# Designing a nanobody against Sm protein F

A tryptophan in a loop of the eukaryotic Sm protein F is the landmark of this site, which also takes in neighbouring strands and a short helix.

Target sequence: MSIPVNPKPFLNNLTGKTVVVKLKWGMEYKGFLVSVDSYMNLQLANTEEYIDGQFTGSLGEILIRCNNVLYLRGVPEDEEIEDAERD

Starting nanobody: EVQLVESGGRLVRTGGSLRLSCAASGFTDSINYFGWFRQAPGKEREVVAAILTVSGRAWHADFVKGRFTISRDNAKNTVYLQMNSLKPEDTAVYYCAAAGFYIGLGDENFDYWGQGTQVTVSS

Computed backbone of the complex, before any changes:
């Protein structure tokens, strides 16, 4: 027996973790998922911009309206933004 | 707190070129994107090109790739749209816009808008 997965619990499980958000416009944003509101709008912190797989700059804190999102995924803990301090 | 003023729209012939300018003033340091949008009569406003202020990278809609180029002069706080190989279908009011917090190129993500400049391309 399968019950359809409600995407809100999936997004809540990612809150407090690093995610990658691919936009319909082609850009990717990697950042700490601070919050997800009831309309699935995303607040990211420590956000990095990637275009064509290449880092293009840091944006800090941003808001992403859900209608701009092509897909969203979590990243393994060793790919989180804070792993840049790892030596 | 950010103001945008477009200029440069005029009548041109098919195949011609035109450069639009957008002068930005106010607190522009927090702007993530500048963009050009256009709206033809009876149509929805659509994004034409954008420049990502952190990276300086440009994005262009497929229908203008190879013909239009967005650029920015940081010293003058001015954004440009170079329009080459113009077609009658490019006839529209062109708007400069800026986005500070929301990420994405749909018009709902842009907080600041100019009043528009008319571009008319004759056959």
């Amino acid at each position: 027996m399968s019950i359809p997965v409600n995407p809100k619990p999936f997004l809540n499980n990612l809150t407090g973790k690093t995610v990658v958000v691919k936009l319909k416009w082609g850009m990717e944003y990697k950042g700490f998922l601070v919050s997800v509101d009831s309309y699935m709008n995303l607040q990211l912190a420590n956000t990095e911009e990637y275009i064509d797989g290449q880092f293009t700059g840091s944006l800090g804190e941003i808001l992403i309206r859900c209608n701009n999102v092509l897909y969203l995924r979590g990243v393994p803990e060793d790919e989180e933004i804070e792993d840049a301090e790892r030596d | 707190e950010v103001q945008l003023v477009e200029s440069g729209g005029r009548l041109v012939r098919t195949g011609g070129s035109l450069r639009l300018s957008c002068a930005a003033s106010g607190f522009t340091d927090s702007i993530n994107y500048f963009g050009w949008f256009r709206q033809a009569p009876g149509k929805e406003r659509e994004v034409v090109a954008a420049i990502l202020t952190v990276s300086g990278r440009a994005w262009h809609a497929d229908f203008v790739k190879g013909r239009f180029t967005i650029s920015r002069d940081n010293a003058k706080n001015t954004v440009y749209l170079q329009m080459n190989s113009l077609k009658p279908e490019d006839t529209a009011v062109y708007y400069c816009a800026a986005a500070g917090f929301y990420i994405g190129l749909g018009d709902e993500n842009f907080d600041y808008w100019g009043q528009g400049t008319q571009v008319t391309v004759s056959s």

All structures and binding effects here are predicted by computation, and none was measured in a laboratory. Residues are numbered sequentially along each chain, without an antibody numbering scheme.

At the start, the binder's CDR2 and CDR3 both touch target Trp25, and the CDR3 backbone pairs with target Leu63. Each round makes changes to the best binder so far, called the template.

## CDR2 and the CDR3 strand pairing

Q: In round 1, is valine in place of Leu52 predicted to leave binding intact?

A: No, it impairs predicted binding, and the template stays. In CDR2, Leu52 only grazes target Met27, Tyr29, Glu49 and Ile51, yet the valine variant cannot be placed reliably. Such light contacts do not explain the loss.

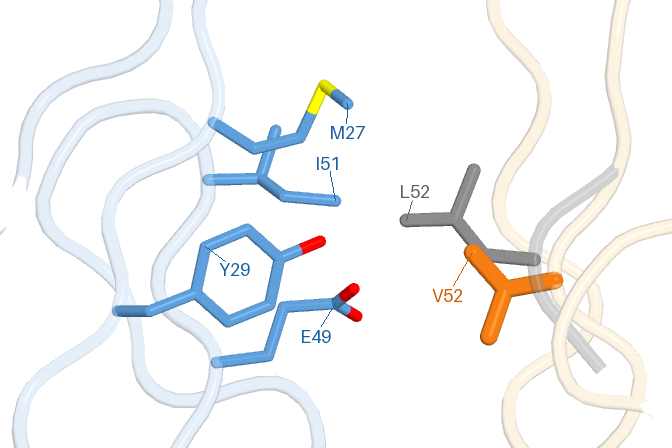
Valine (orange) in place of Leu52 (gray), laid onto the template's pose, with target Met27, Tyr29, Glu49 and Ile51 in blue. In every panel, a dashed line is a polar contact in that particular model; the text goes by what most predictions agree on, which may be fewer bonds.

Q: Round 2 puts methionine in place of Trp59, phenylalanine in place of Tyr102 and tyrosine in place of Asn109. Is predicted binding increased, decreased or unchanged?

A: Decreased, so none is kept. In CDR2, Trp59 lies against target Trp25 and hydrogen-bonds to its backbone. In CDR3, Tyr102 rests on target Leu63 and Arg65, while Asn109 hydrogen-bonds to target Asn68. The variant has no dependable pose, and no single change can be blamed.

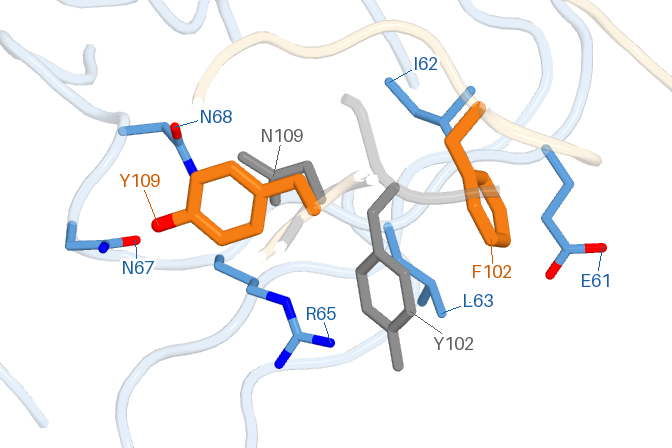
Tyrosine in place of Asn109 and phenylalanine in place of Tyr102, laid onto the template's pose near target Leu63, Arg65 and Asn68.

Q: In round 3, is the effect of valine in place of Gly104 on computed affinity positive, negative or null?

A: Negative, and glycine stays. This CDR3 residue brushes target Leu23, Trp25 and Asn68. With valine, no convincing complex emerges, perhaps because a branched side chain lacks room or restricts the loop's backbone.

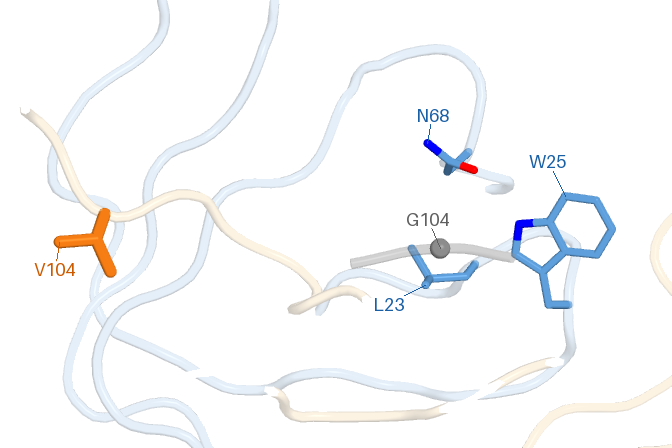
Valine in place of Gly104, laid onto the template's pose beside target Leu23, Trp25 and Asn68.

Q: Is binding modelled as tighter or looser in round 4, with threonine in place of Ile103?

A: Looser, so isoleucine remains. In CDR3, Ile103 nestles against target Tyr29 and Ile62 and bonds backbone to backbone with target Leu63. The variant's placement is uncertain. Threonine, smaller and polar, probably suits this hydrophobic patch poorly.

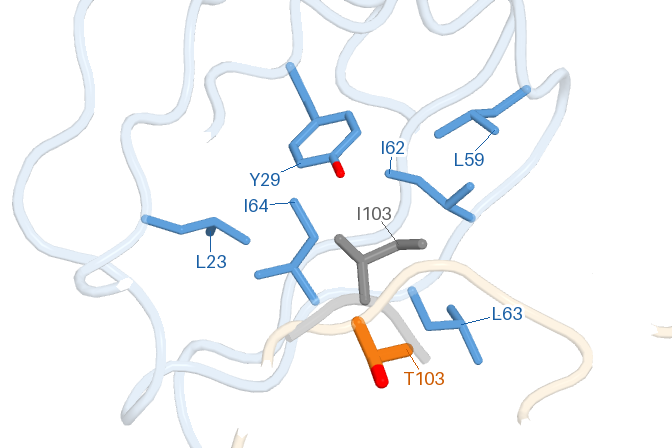
Threonine in place of Ile103, laid onto the template's pose near target Tyr29, Ile62 and Leu63.

Q: Round 5 puts isoleucine in place of Phe101, valine in place of Leu105 and threonine in place of Glu108. Does predicted binding stay intact?

A: No, it is impaired, and all three CDR3 changes are dropped. In the template, Phe101 pairs with the backbone of target Leu63, and Leu105 touches target Trp25 and Met27. Binder Glu108 lies along target Arg65 and hydrogen-bonds to target Asn67. Without a reliable pose for the variant, the cause remains open.

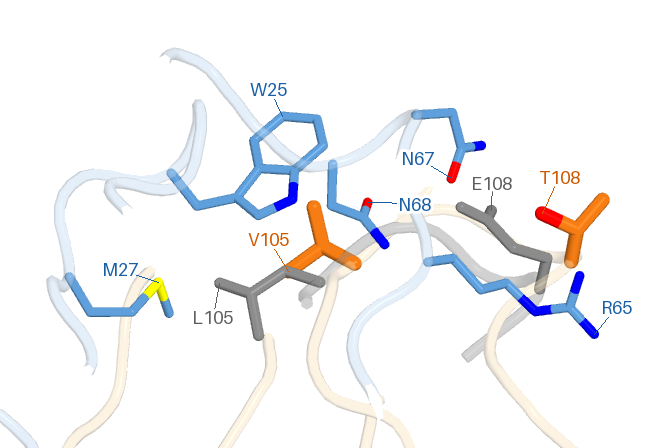
Threonine in place of Glu108 and valine in place of Leu105, with target Trp25, Met27, Arg65 and Asn67.

## Polar contacts of CDR3 and CDR1

Q: In round 6, does aspartate in place of Asn109 leave computed binding increased, decreased or unchanged?

A: Increased, and this design becomes the template. The new CDR3 residue keeps the hydrogen bond to target Asn68 and adds a salt bridge with target Arg65. Aspartate has nearly the shape of asparagine, so its negative charge is the likely benefit.

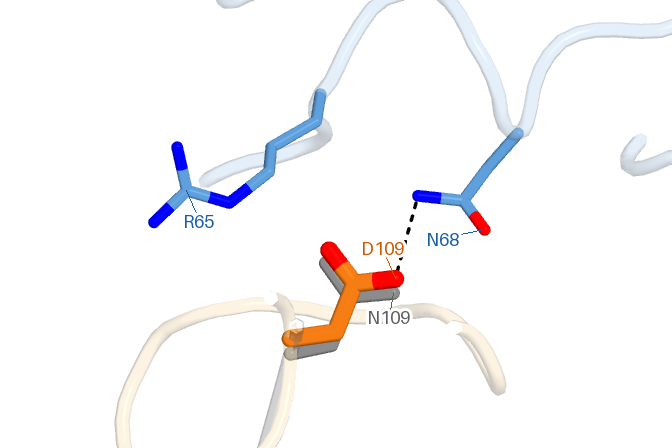
Aspartate in place of Asn109, with target Arg65 and Asn68.

Q: In round 7, does lysine in place of Tyr33 have a positive, negative or null effect on predicted affinity?

A: Roughly null, so the template keeps tyrosine. In CDR1, Tyr33 touches target Met27 and hydrogen-bonds to target Tyr29, whereas lysine finds no lasting partner. The binder's framework Val47 gains contact with target Trp25, which may compensate.

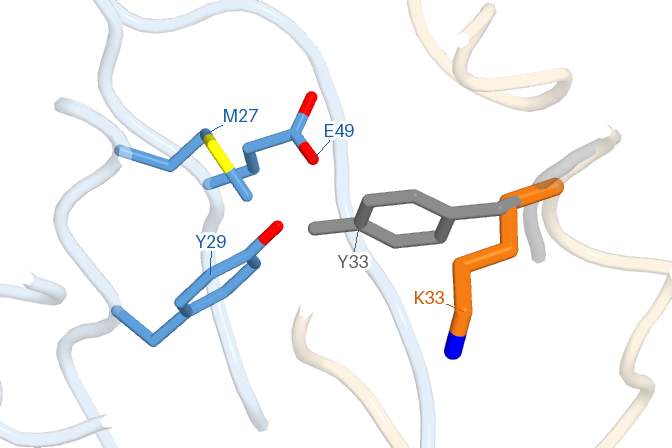
Lysine in place of Tyr33, with target Met27, Tyr29 and Glu49.

Q: Tighter or looser predicted binding in round 8, with tryptophan in place of Glu108?

A: Neither, really, and glutamate stays. In CDR3, Glu108 rests on target Arg65, bonds to it through the backbone and hydrogen-bonds to target Asn67. Tryptophan merely skims that arginine, suggesting that the glutamate's contacts bring little net benefit.

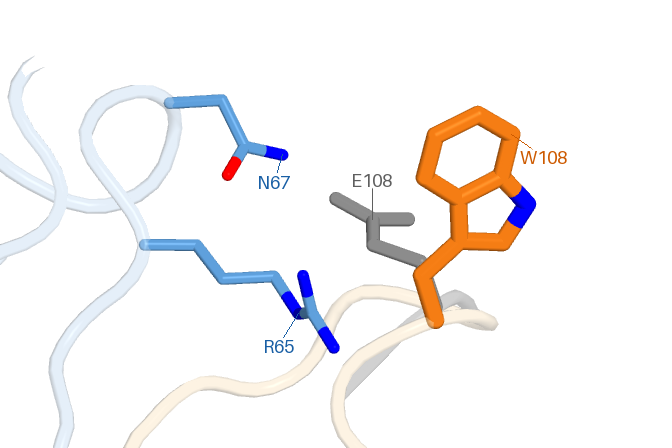
Tryptophan in place of Glu108, with target Arg65 and Asn67.

## Packing around target Trp25 and Leu63

Q: In round 9, is tryptophan in place of Leu105 expected to leave binding intact?

A: No, it impairs predicted binding and is discarded. In CDR3, Leu105 sits against target Trp25, while the variant settles into no clear pose. The double ring may be too bulky here.

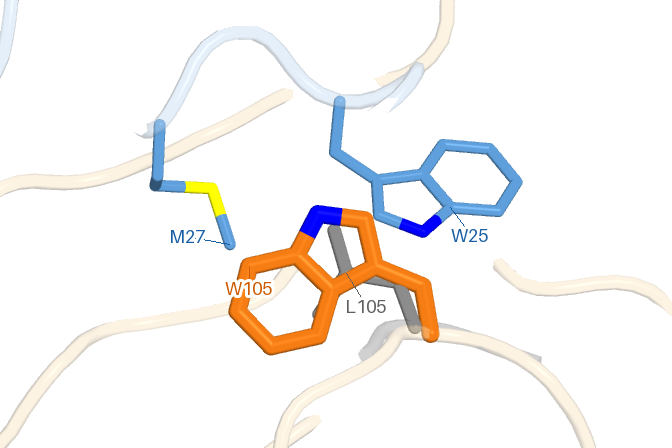
Tryptophan in place of Leu105, with target Trp25 and Met27.

Q: In round 10, with tyrosine in place of Leu105, is modelled binding increased, decreased or unchanged?

A: Decreased, so leucine stays. Tyrosine keeps the contact with target Trp25 and also reaches target Met27. In CDR2, Ser55 and Arg57 gain interactions with target Thr56, and Trp59 bonds to the backbone of target Trp25, but Val54 leaves target Gly57 and Leu59. These mixed shifts do not clearly explain the loss, though the hydroxyl may be unwelcome among nonpolar neighbours.

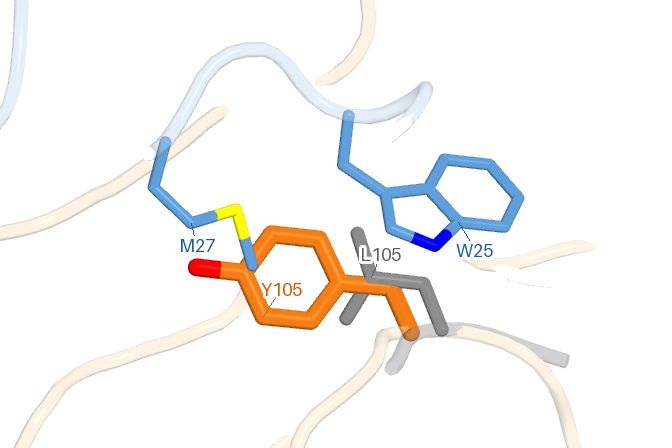
Tyrosine in place of Leu105, with target Trp25 and Met27.

Q: Round 11 puts leucine in place of Phe101. Is the predicted effect on affinity positive, negative or null?

A: Essentially null, and the template stands. Leucine preserves the CDR3 backbone bond to target Leu63 and adds packing there, while binder Trp59 gains a bond to the backbone of target Trp25. The backbone pairing may matter more than the aromatic ring.

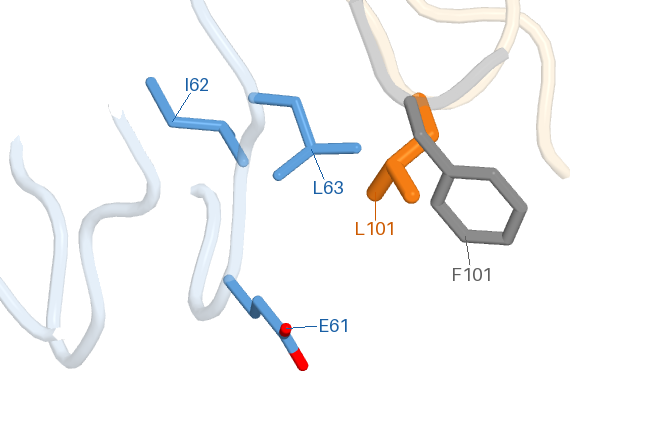
Leucine in place of Phe101, with target Glu61, Ile62 and Leu63.

Q: Round 12 puts lysine in place of Arg57, asparagine in place of Tyr102 and valine in place of Leu105. Is computed binding tighter or looser?

A: Looser, and none is carried forward. In the template, Arg57 of CDR2 leans on target Ile51. In CDR3, Tyr102 covers target Leu63 and Arg65, and Leu105 meets target Trp25. The variant cannot be positioned with confidence. Every replacement is smaller, so lost packing is plausible, but their effects cannot be separated.

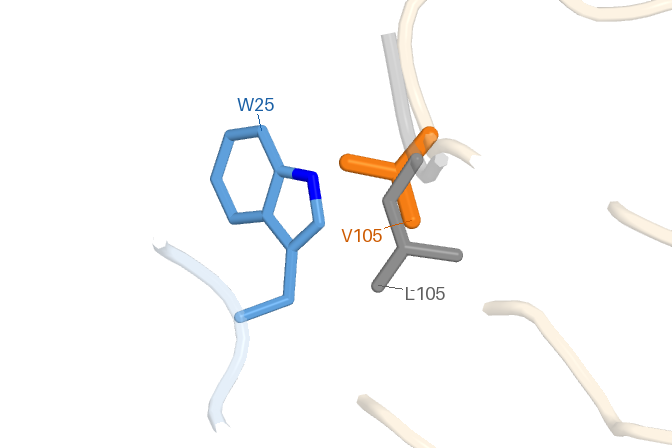
Valine in place of Leu105, with target Trp25.

## The CDR loops, from target Thr56 to Asn68

Q: In round 13, does threonine in place of Ser55 leave predicted binding intact?

A: Yes, and it improves it, giving a new template. In CDR2, serine rests on target Thr56, whereas threonine only brushes the target from Thr56 to Leu59. Binder Leu52 now meets target Leu59, and binder Arg57 gains packing and a salt bridge with target Glu49. Binder Val54 loses target Gly57 and Leu59. The benefit may come from this resettling of the loop around a branched residue.

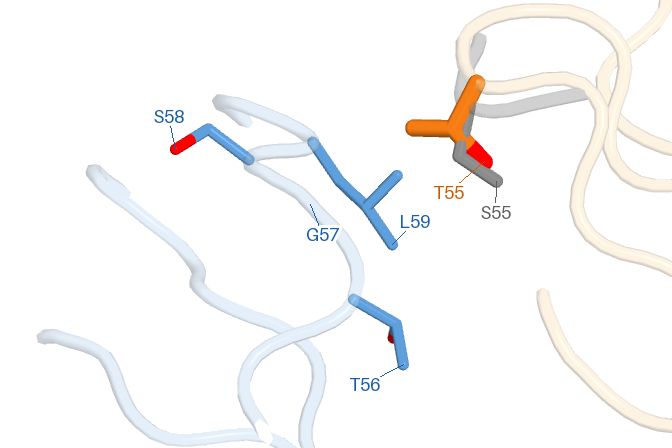
Threonine in place of Ser55, with the old binder laid onto the new pose beside target Thr56, Gly57, Ser58 and Leu59.

Q: Round 14 puts valine in place of Phe101, phenylalanine in place of Leu105 and aspartate in place of Gly106. Is predicted binding increased, decreased or unchanged?

A: Increased, and all three CDR3 changes enter the template. Val101 has packing and a backbone bond with target Leu63, which Phe101 scarcely reaches in the outgoing template. Phe105, like leucine, touches target Trp25 and Met27. Where Gly106 grazes target Trp25 and Asn68, Asp106 lies against that tryptophan, forms a salt bridge with target Lys24 and hydrogen-bonds to target Asn67.

Elsewhere, binder Tyr33 gains a hydrogen bond to target Glu49 and binder Thr55 to the backbone of target Thr56, while binder Arg57 loses its packing on that glutamate. The aspartate's new contacts are suggestive, but no variant isolates its contribution.

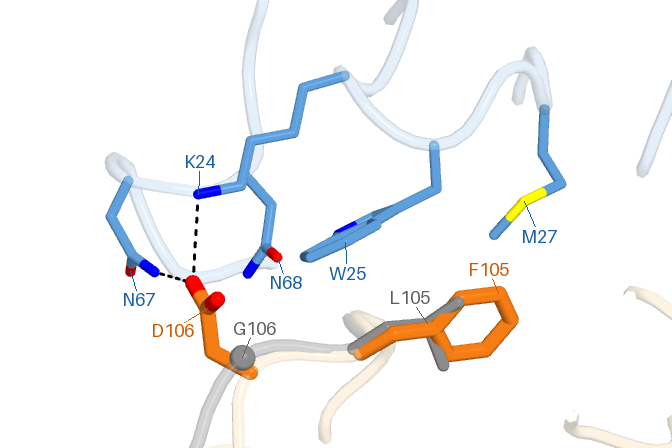
Phenylalanine in place of Leu105 and aspartate in place of Gly106, with target Lys24, Trp25, Met27 and Asn67.

Q: In round 15, is the effect of glutamate in place of Asp109 on modelled affinity positive, negative or null?

A: Strongly negative, so aspartate stays. Glutamate retains this CDR3 position's salt bridge with target Arg65 and hydrogen bond to target Asn68, and presses against both. Framework Val47 of the binder loses target Trp25. The contacts hardly explain so large a drop, although the longer side chain may push the binder out of position.

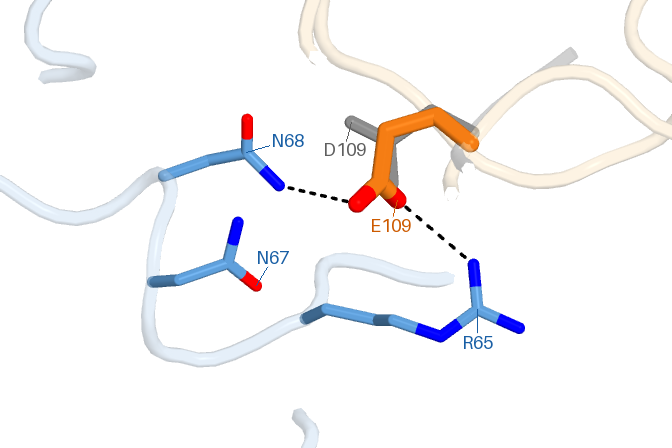
Glutamate in place of Asp109, with target Arg65, Asn67 and Asn68.

Q: Is tighter or looser binding expected in round 16, with lysine in place of Leu52?

A: Much looser, and leucine remains. Lysine keeps the CDR2 contact with target Leu59 and adds packing and a salt bridge with target Glu49, while binder Thr55 loses its bond to the backbone of target Thr56. Partly burying a charge may cost more than the salt bridge returns.

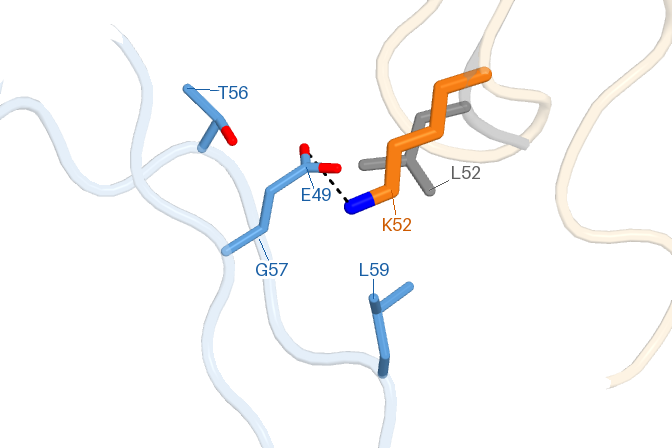
Lysine in place of Leu52, with target Glu49, Thr56, Gly57 and Leu59.

Q: Round 17 puts methionine in place of Asn32, valine in place of Tyr102 and leucine in place of Gly104. Is predicted binding left intact?

A: No, it is severely impaired, and the template stands. There, Asn32 of CDR1 touches target Leu59. In CDR3, Tyr102 lies over target Leu63 and Arg65, and Gly104 skims target Trp25 and Asn68. The variant yields no trustworthy pose. Crowding at position 104 would agree with round 3, but the other changes may contribute.

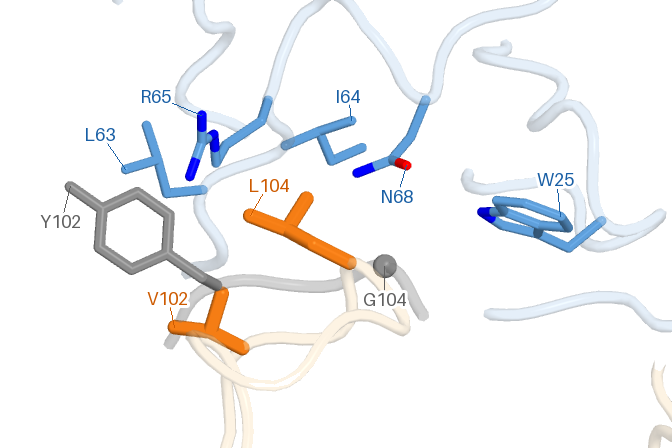
Leucine in place of Gly104 and valine in place of Tyr102, with target Trp25, Leu63, Arg65 and Asn68.

## The whole interface

The best design overall comes from round 14. It carries threonine in place of Ser55, valine in place of Phe101, phenylalanine in place of Leu105, and aspartate in place of both Gly106 and Asn109. Its predicted binding is far better than the starting nanobody's, with moderate confidence in the modelled interface.

Final sequence: EVQLVESGGRLVRTGGSLRLSCAASGFTDSINYFGWFRQAPGKEREVVAAILTVTGRAWHADFVKGRFTISRDNAKNTVYLQMNSLKPEDTAVYYCAAAGVYIGFDDEDFDYWGQGTQVTVSS

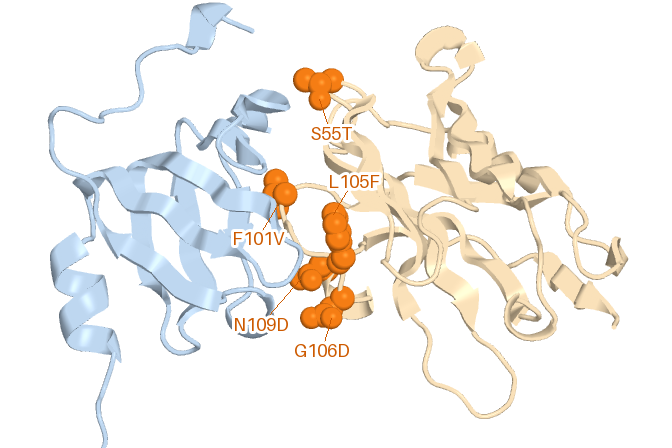
The final complex, with the target pale blue, the binder pale orange and side chains that differ from the start as orange spheres.

The predictions favor a CDR3 that pairs with the backbone of target Leu63 through positions 101 and 103. Position 101 accepts several hydrophobic side chains, while 103 prefers isoleucine to threonine and 104 does best as glycine. Binder Tyr102 seems worth keeping, though it is never changed alone. Around target Trp25, the favored designs hold binder Trp59 and either leucine or phenylalanine at 105, where tyrosine and tryptophan fare worse than leucine.

They also favor short acidic side chains facing the target's basic residues: aspartate at 109 for target Arg65 and, less certainly, at 106 for target Lys24. CDR2 does best with leucine at 52 and threonine at 55, while binder positions 33 and 108 each tolerate a very different residue. Above all, the predictions argue against glutamate at 109 and lysine at 52, which fare much worse despite forming salt bridges.